Shaping a minibinder against a cyclophilin-like protein from Thomasclavelia

The binder covers a surface of β-strands and adjoining loops, where hydrophobic side chains lie among polar and acidic ones. This surface belongs to a cyclophilin-like domain-containing protein from Thomasclavelia, and the sequence used here may be just one domain of it.

Target sequence: MIGYLVKQNIDKQGKEESKEMIKIKIEINGQMFLATLDDTPTSQALLEKLPMVLTMKELNGNEKFYNLEYSLPVTSQSVNQINKGDLMLFHDNCLVLFYQDFLSKYQYTRIGQIDDAGNINQIVGAGDLVVSFMKYRNGEENGNN

Starting minibinder, 86 residues: MSKKKLKRLIIDVLKRKDLNGKEIVGVMIFFLFEGEDLYIRRPITFDPKTGEAKVAELDNISDEDIKKIKEKVAKGIIEFLRSIYQ

In silico complex, binder last:
């Protein structure tokens, strides 16, 4: 009777189990990416602000950042390895999209990462970057693969 | 550990809201030290009662450069406030 038990569990707890995969869409220079967010107060607060279109500034040849006009919840942790497509919060209002792999000594609140960021460093360009952040409904079309 | 010499300083000043919806002035400082190729950044917090600026991890910076940092931060905040209250 496995099918019967599975059906009753899904009906009672399906909403809570679907929370494990929080996805958003990110558009950069005409390319659409999916990103997976951690299920944290920070990520949930960010979701409530979507959609948003940000002109993000370049720093150090490895990130684009935007100083939000509001604070997000902070759970700072040391991050030793940064990977392409990582989305982080520095301080309580600095949204950071990383586009290179490198070692970091700073503390960030992790938000999530782009699922397939393999060539993002070739797409972002050298200067300011307009980035669109949008909600994603599960089961809808993916961005470019 | 010798004190680092500051090569460049950029200050970004922004009117924003905290978690409670209170309007505050946020300041982000970007430092480039001699012998280094990459900027580091630090948020500034300040005590609204005394007006003192607190920038984390200043222990390795010379007293002269700390004074320069405080002067540039004060100037940047004043210029930003003037731009929104004209």
């Amino acid at each position: 009777m496995i099918g019967y038990l599975v059906k009753q569990n899904i009906d009672k707890q399906g909403k809570e189990e679907s929370k494990e995969m929080i996805k958003i869409k990110i558009e950069i220079n005409g390319q659409m990416f999916l990103a997976t967010l951690d299920d944290t107060p920070t990520s949930q607060a960010l979701l409530e602000k979507l959609p948003m279109v940000l002109t993000m500034k370049e720093l150090n040849g490895n990130e684009k950042f935007y100083n939000l006009e509001y604070s997000l919840p902070v759970t700072s942790q040391s991050v030793n390895q940064i990977n392409k497509g990582d989305l982080m919060l520095f301080h309580d209002n600095c949204l950071v999209l990383f586009y290179q792999d490198f070692l970091s000594k700073y503390q960030y609140t992790r938000i999530g990462q782009i699922d397939d960021a393999g060539n993002i460093n070739q797409i972002v360009g050298a200067g300011d970057l307009v980035v669109s952040f949008m909600k994603y409904r599960n089961g809808e079309e993916n961005g470019n693969n | 550990m010798s004190k680092k010499k500051l090569k460049r300083l950029i200050i970004d000043v922004l009117k924003r809201k905290d978690l409670n919806g209170k309007e505050i002035v946020g300041v982000m400082i970007f430092f480039l030290f001699e012998g280094e190729d990459l900027y580091i950044r630090r948020p500034i917090t300040f005590d609204p009662k005394t007006g003192e600026a607190k920038v984390a991890e200043l222990d390795n910076i010379s007293d002269e450069d700390i004074k320069k940092i405080k002067e540039k931060v004060a100037k940047g905040i004043i210029e930003f406030l003037r731009s929104i209250y004209q």

All structures and binding effects described here are predictions, not measurements, and may be mistaken.

The binder's first strand runs along target residues 67 to 71. From its second and third strands, Met28, Phe30 and Arg41 reach a patch formed by the target's Leu59, Phe65 and Phe90, while the loop between those strands meets target Asn60. Each step alters the parent, meaning the best design so far, and is judged against it. All substitutions are in the binder.

The first step combines Lys17→Pro with Phe30→Lys, and the variant ranks worse. It cannot be placed reliably on the target, so only the old contacts offer clues. Lys17 forms backbone hydrogen bonds with target Glu69 and Ser71, and Phe30 rests against target Leu59 and Phe65. Proline has no amide hydrogen for strand pairing, and lysine brings charge to a nonpolar patch, so either could be responsible.

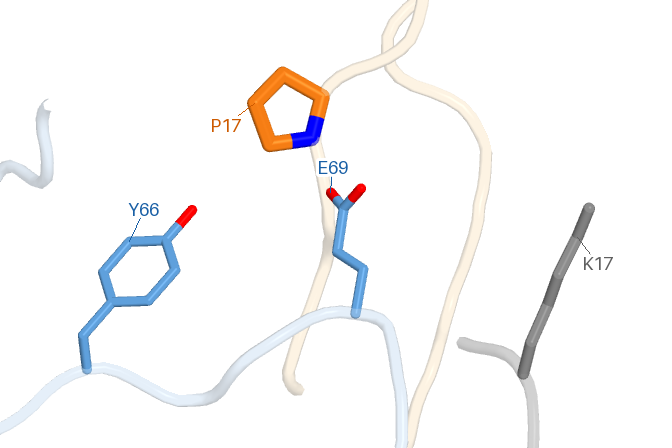
Lys17→Pro, overlaid on the parent's pose near target Tyr66 and Glu69, with the old side chain in gray, the new one in orange and target residues in blue. The close-ups each come from a single predicted structure, whose polar contacts are dashed; some don't hold up in repeat predictions, and the text doesn't count them.

Leu38→Lys is expected to enhance affinity. In the parent, this loop leucine lies against target Asn60. Lysine preserves that contact and adds a hydrogen bond to the same residue's backbone. A long chain with a polar tip probably suits this polar spot better than a purely hydrocarbon one. The variant becomes the parent.

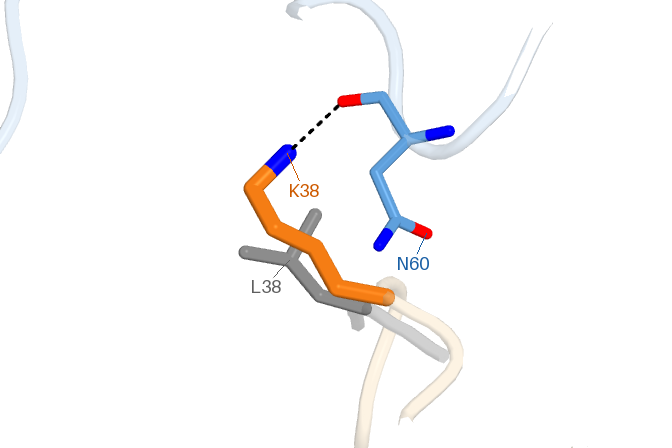
Lys38 in place of Leu38, beside target Asn60.

With Lys17→Leu and Tyr39→Asp, the design ranks far worse. No dependable binding arrangement emerges. The parent's Tyr39, in the loop, leans on target Leu59 while its backbone bonds to target Asn60, and a short, charged aspartate would cover that leucine poorly. The change at strand position 17 may contribute too.

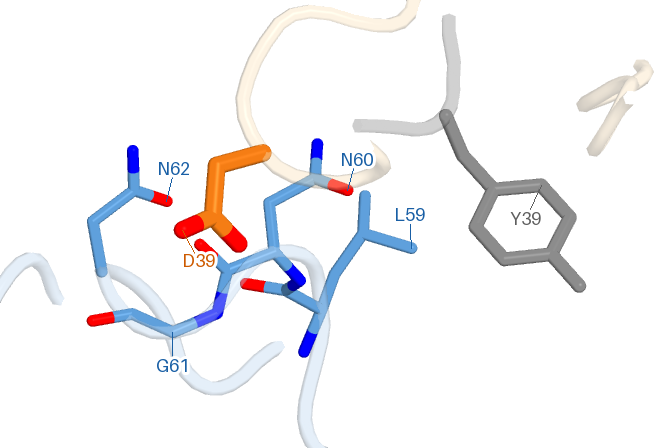
Tyr39→Asp, overlaid on the parent's pose, with target Leu59, Asn60, Gly61 and Asn62.

Pairing Lys17→Asp with Arg42→Asn is expected to reduce affinity sharply. Again the binder's placement is uncertain. Arg42, on the third strand, only grazes target Tyr106, so suspicion falls on position 17, although it is not tested alone. Aspartate is a poor strand former and would put a negative charge near target Glu69.

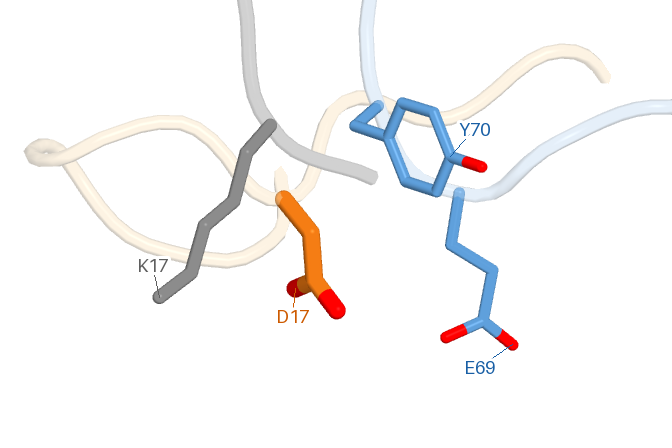
Lys17→Asp near target Glu69 and Tyr70.

The next step makes Leu14→Gln and Tyr39→Trp, and it ranks better. Leu14, on the first strand, simply rests against target Asn67 and Glu69, whereas glutamine hydrogen-bonds to the backbone of target Asn67 and to target Asn93. Trp39 reproduces the tyrosine's contacts, and Arg41 slips away from target Leu59. An amide well matched to polar neighbors is a plausible source of the gain, but the larger ring may also help. Both substitutions are carried forward.

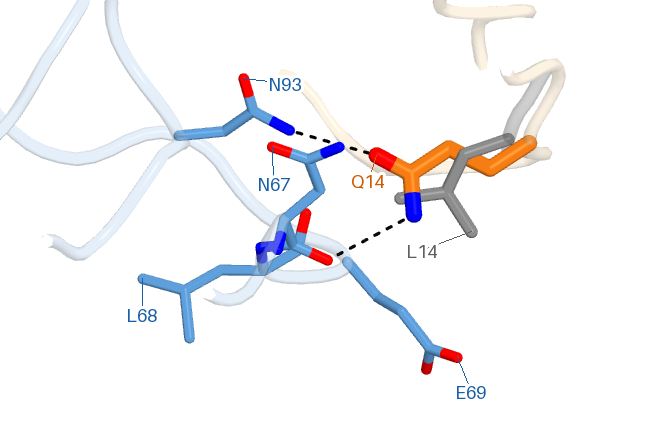
Leu14→Gln among target Asn67, Leu68, Glu69 and Asn93.

A variant carrying Phe30→Ile and Trp39→His ranks far worse. Its position on the target is unresolved. Both of the parent's rings touch target Leu59, and Phe30 also meets target Phe65. Shrinking the two together, to a branched aliphatic chain and a more polar ring, probably leaves this patch poorly covered.

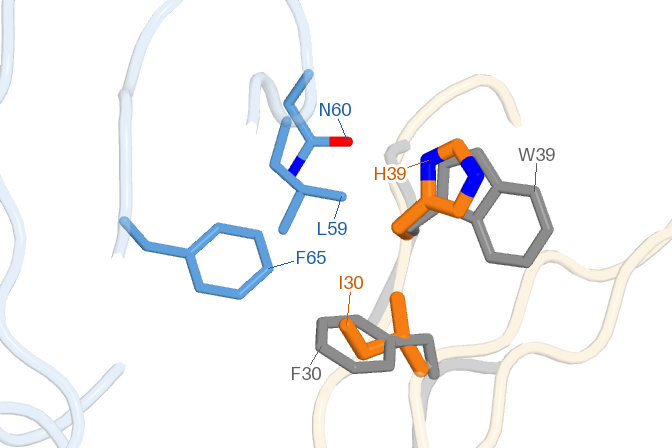
Phe30→Ile and Trp39→His, with target Leu59, Asn60 and Phe65.

On its own, Phe30→Met is expected to reduce affinity. Methionine still reaches target Phe65 from the second strand but loses target Leu59. Hydrophobic character alone thus appears insufficient here, and the breadth of the phenyl ring seems to be what spans both target residues.

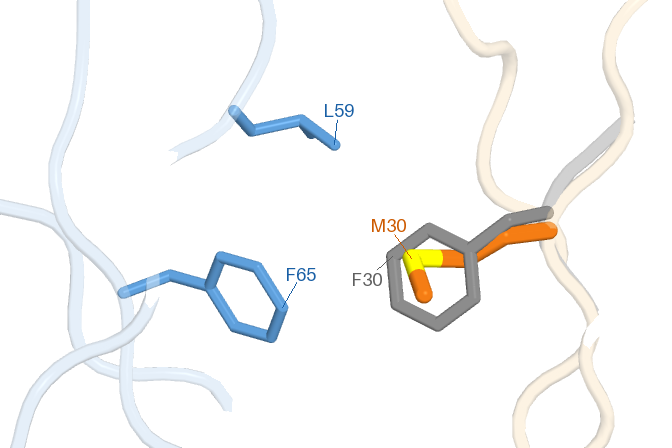
Phe30→Met beside target Leu59 and Phe65.

Ile40→Glu and Arg42→Gln, both on the third strand, leave the ranking essentially unchanged. Glutamate brushes target Tyr106 as lightly as isoleucine does, and glutamine gives up the arginine's faint contact with target Phe90 and Tyr106. Between them, Arg41 regains target Leu59. Such tolerance of altered charge suggests that these two side chains contribute little. The parent is retained.

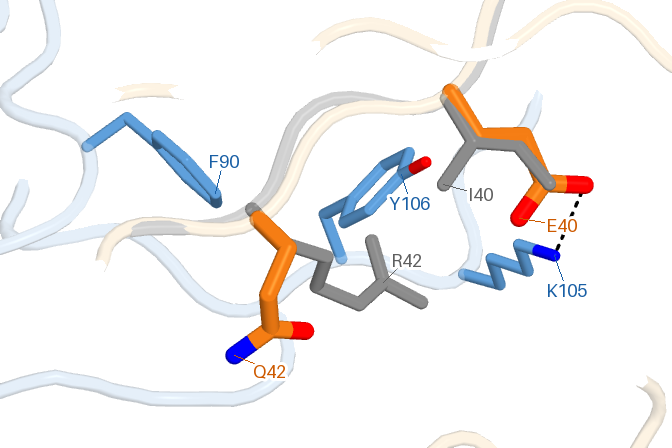
Ile40→Glu and Arg42→Gln, with target Phe90, Lys105 and Tyr106.

Arg16→Gly, on the first strand, ranks far worse. The arginine lies against target Glu69 and Asn93, hydrogen-bonds to target Ser71 and forms a salt bridge with target Asp92. Glycine keeps only a glancing contact with that glutamate. Nearby, Gln14 loses its bond to target Asn93, though it gains one to the backbone of target Leu68. The missing side chain is the likely cause, perhaps compounded by glycine's loosening of the strand.

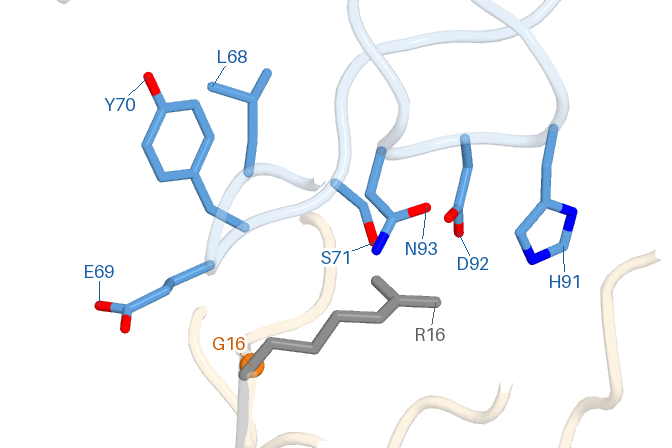
Arg16→Gly, with target residues 68 to 71 and 91 to 93.

Together, Gln14→Leu and Trp39→Phe are expected to reduce affinity. Leucine returns to plain contact with target Asn67 and Glu69, forfeiting the glutamine's hydrogen bonds, while Phe39 keeps the tryptophan's partners. Elsewhere, binder Asp12 gains a salt bridge to target Lys57, and Met28 loses target His91. The result supports a polar residue at position 14, but position 39 has again changed with it, so their effects remain entangled.

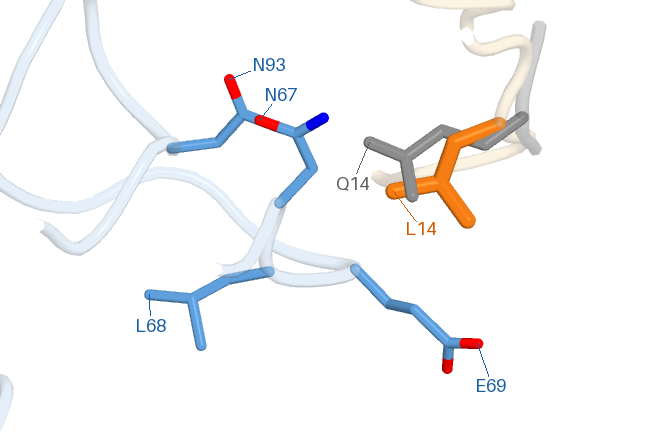
Gln14→Leu among target Asn67, Leu68, Glu69 and Asn93.

When Arg42→Ala and Pro43→Gly are made in the third strand, the design ranks better. Direct contacts do not explain this: alanine has no persistent partner, and glycine merely skims target His91, where proline presses on both that residue and target Phe90. However, Arg41 now meets target Leu59, and binder Ala56 settles against target His91. Removing bulk or the proline's rigidity may let the surrounding sheet fit more closely. This variant is the new parent.

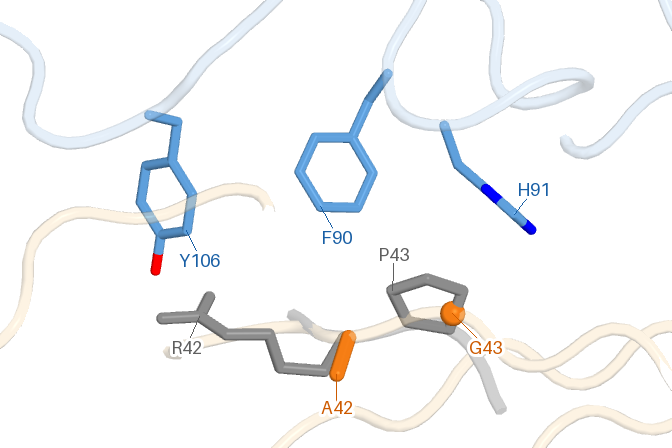
Arg42→Ala and Pro43→Gly, with target Phe90, His91 and Tyr106.

For Arg16→Val with Arg41→Leu, a large reduction in affinity is expected. The variant has no well-defined position on the target. In the parent, Arg41 lays its side chain across target Leu59 and Phe90 and pairs its charge with target Glu63. Leucine is shorter and uncharged, and valine likewise lacks the reach of Arg16, so both may share in the loss.

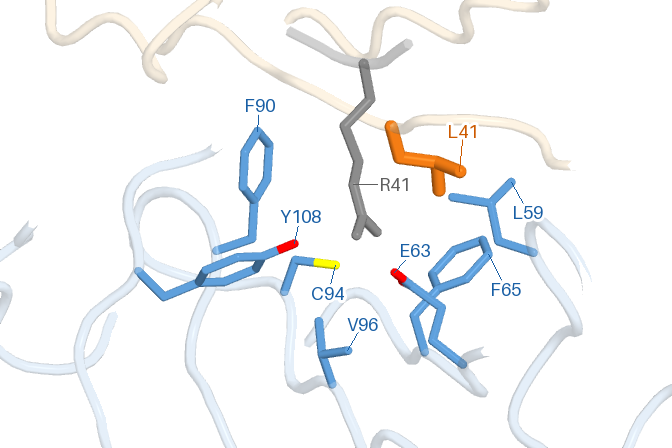
Arg41→Leu, overlaid on the parent's pose, with target residues including Leu59, Glu63, Phe65 and Phe90.

The combination of Trp39→Ser and Arg41→Met ranks far worse. Methionine contacts target Phe90 and Tyr106, but it loses target Leu59 and the salt bridge to target Glu63. Serine still touches that leucine, yet its backbone hydrogen bond moves from target Asn60 to target Tyr106, and Lys38 lets go of the asparagine as well. The loop appears to have shifted, and a new bond from Arg16 to target Asn93 does not compensate.

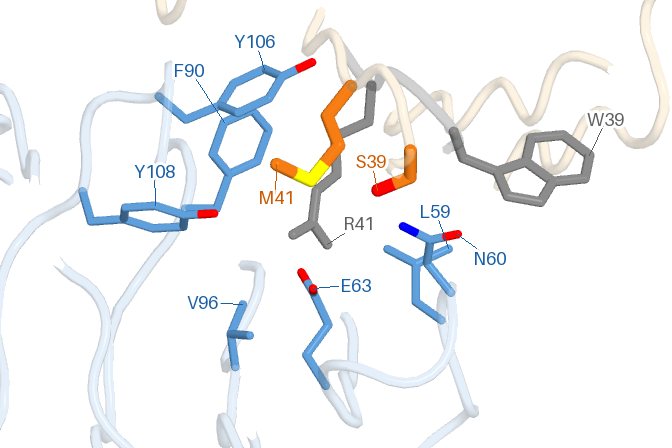
Trp39→Ser and Arg41→Met, with target residues including Leu59, Asn60, Glu63, Phe90 and Tyr106.

At the same positions, Trp39→Gln and Arg41→Leu are expected to reduce affinity greatly. Of the arginine's partners, leucine keeps only target Phe90. Gln39 stays against target Leu59 and Asn60, but its backbone bond switches to target Tyr106. Lys38 also leaves the asparagine for that tyrosine, and Ala56 loses target His91. The recurring pattern suggests that the salt bridge, the aromatic ring or both hold this region in place.

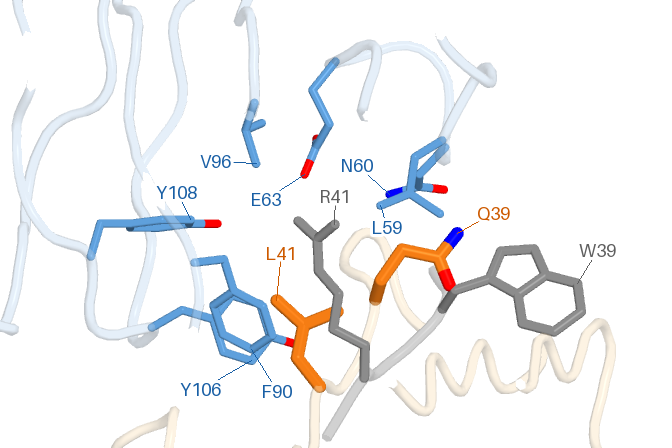
Trp39→Gln and Arg41→Leu, with target residues including Leu59, Asn60, Glu63, Phe90 and Tyr106.

Introducing Gly43→Leu and Ile61→Leu gives a design that ranks far worse. Leu43 makes contact with target Phe90 and His91, while Met28 loses that histidine. Loop position 61 gives up only a faint touch on target Lys105 and Tyr106. These contacts do not readily account for so large a drop. Bulk at position 43 may prop the sheet away from the target, or the change at 61 may disturb the binder's own packing.

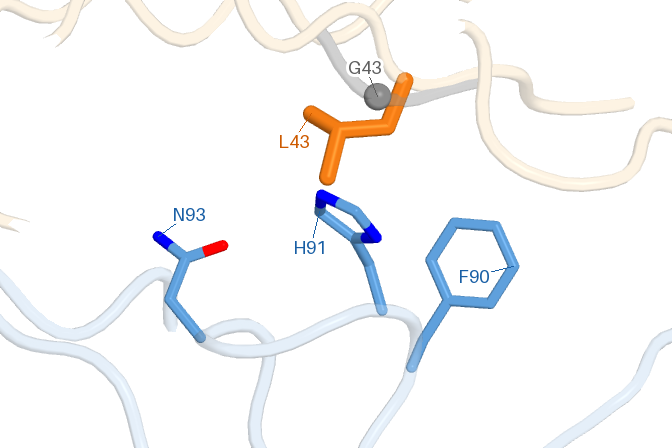
Gly43→Leu near target Phe90, His91 and Asn93.

Arg16→Met, made with Ile40→Phe, is expected to enhance affinity. Methionine gives up the arginine's salt bridge and hydrogen bond but nestles against the target's Glu69, Tyr70, Ser71 and Asn93. Gln14 gains a bond to the backbone of target Leu68, and binder Thr45 engages target His91 through packing and a backbone hydrogen bond as Met28 releases it. Phe40 has only slight contact with target Tyr106, making position 16 the likelier, though unproven, contributor. A long, flexible side chain seems to matter more there than a charge. Both substitutions pass into the parent.

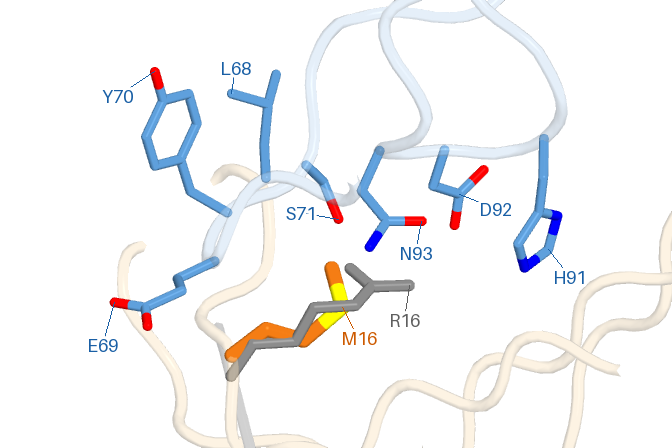
Arg16→Met, with target residues 68 to 71 and 91 to 93.

The step joining Lys15→Leu to Phe30→Ala ranks far worse. Position 15, on the first strand, loses just a marginal contact with target Glu69, but alanine reaches neither target Leu59 nor target Phe65. Lys38 and Thr45 also lose packing, although Thr45 gains a hydrogen bond to target His91 and binder Asp59 meets target Tyr106. Uncovering the hydrophobic patch is the probable cause, in keeping with the milder loss for methionine at position 30.

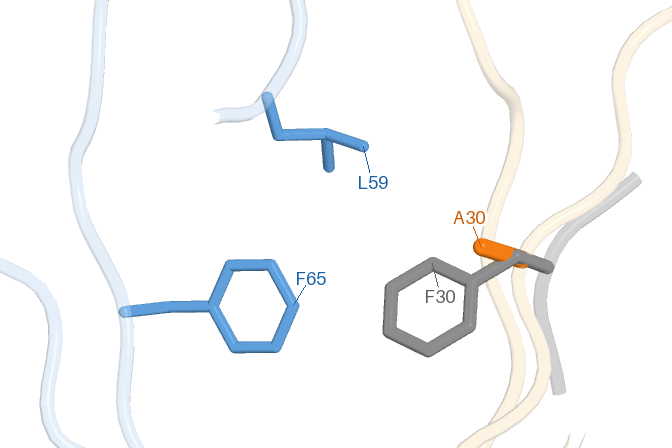
Phe30→Ala beside target Leu59 and Phe65.

With Gly43→Gln and Ser62→Tyr, affinity is expected to fall. Both new side chains find partners: glutamine lies on target Phe90 and His91 and bonds to target Asn93, while the loop tyrosine rests on target Lys105. Trp39 and Thr45 gain contacts too. Yet Gln14 loses target Glu69 and its bond to the backbone of target Asn67, and Met28 trades target Phe90 for target Phe65. A larger residue at 43 may win its contacts at its neighbors' expense, though the tyrosine's part cannot be separated.

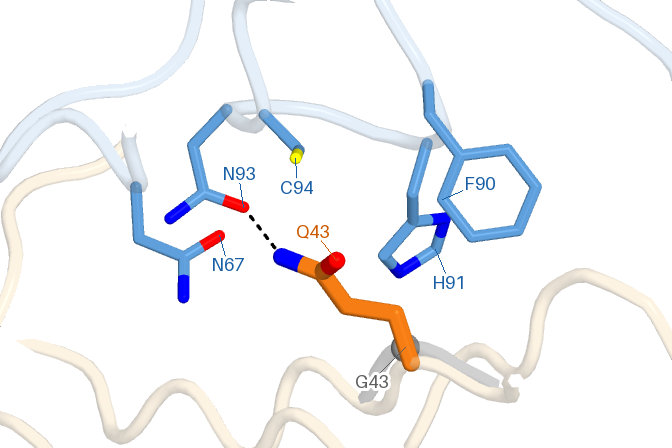
Gly43→Gln among target Asn67, Phe90, His91, Asn93 and Cys94.

Asn60→Val, in a loop of the binder, ranks about level with the parent. The asparagine lightly touches target Lys105 and Gln107, and valine brushes only the lysine. Neither appears to contribute much at this fringe of the interface, and the substitution is not kept.

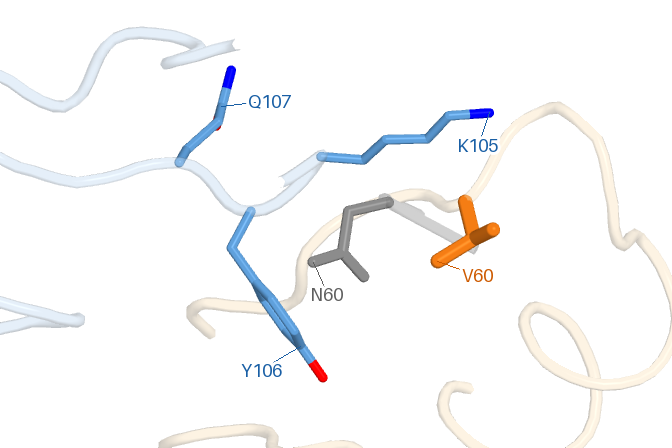
Binder Asn60→Val near target Lys105, Tyr106 and Gln107.

The best design overall therefore carries Leu14→Gln, Arg16→Met, Leu38→Lys, Tyr39→Trp, Ile40→Phe, Arg42→Ala and Pro43→Gly. It ranks far better than the starting design, and its interface is predicted with confidence.

Final sequence: MSKKKLKRLIIDVQKMKDLNGKEIVGVMIFFLFEGEDKWFRAGITFDPKTGEAKVAELDNISDEDIKKIKEKVAKGIIEFLRSIYQ

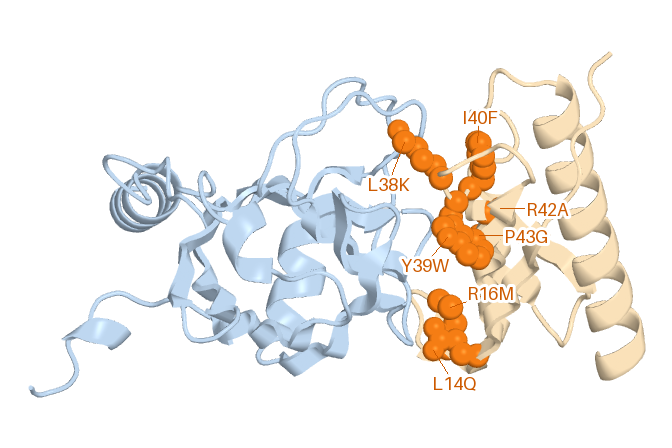
The final complex, with the target in pale blue, the binder in pale orange and side chains that differ from the start as orange spheres.

The predictions favor a binder that covers the target's hydrophobic patch and satisfies the polar groups around it. Phenylalanine at position 30 spans target Leu59 and Phe65, and a large aromatic residue at 39 adds cover on that leucine. Arginine at 41 combines packing on target Leu59 and Phe90 with a salt bridge to target Glu63, although the evidence for 39 and 41 comes only from paired substitutions. Lysine is preferred to leucine at 38, beside target Asn60.

Along the first strand, the favored pattern is a hydrogen-bonding amide at 14, a long side chain such as methionine or arginine at 16, and lysine retained at 17, where the backbone pairs with target Glu69 and Ser71. The binder's Leu19, Met28, Ile44, Thr45, Lys54, Ala56 and Glu57 complete the modelled interface, but their preferences are untested. Binder positions 40, 42 and 60 appear tolerant, and 43 fares best as glycine. The predictions argue against shrinking the rings at 30 and 39, removing the charge at 41, stripping the side chain from 16, or adding bulk at 43, even when that bulk makes new contacts.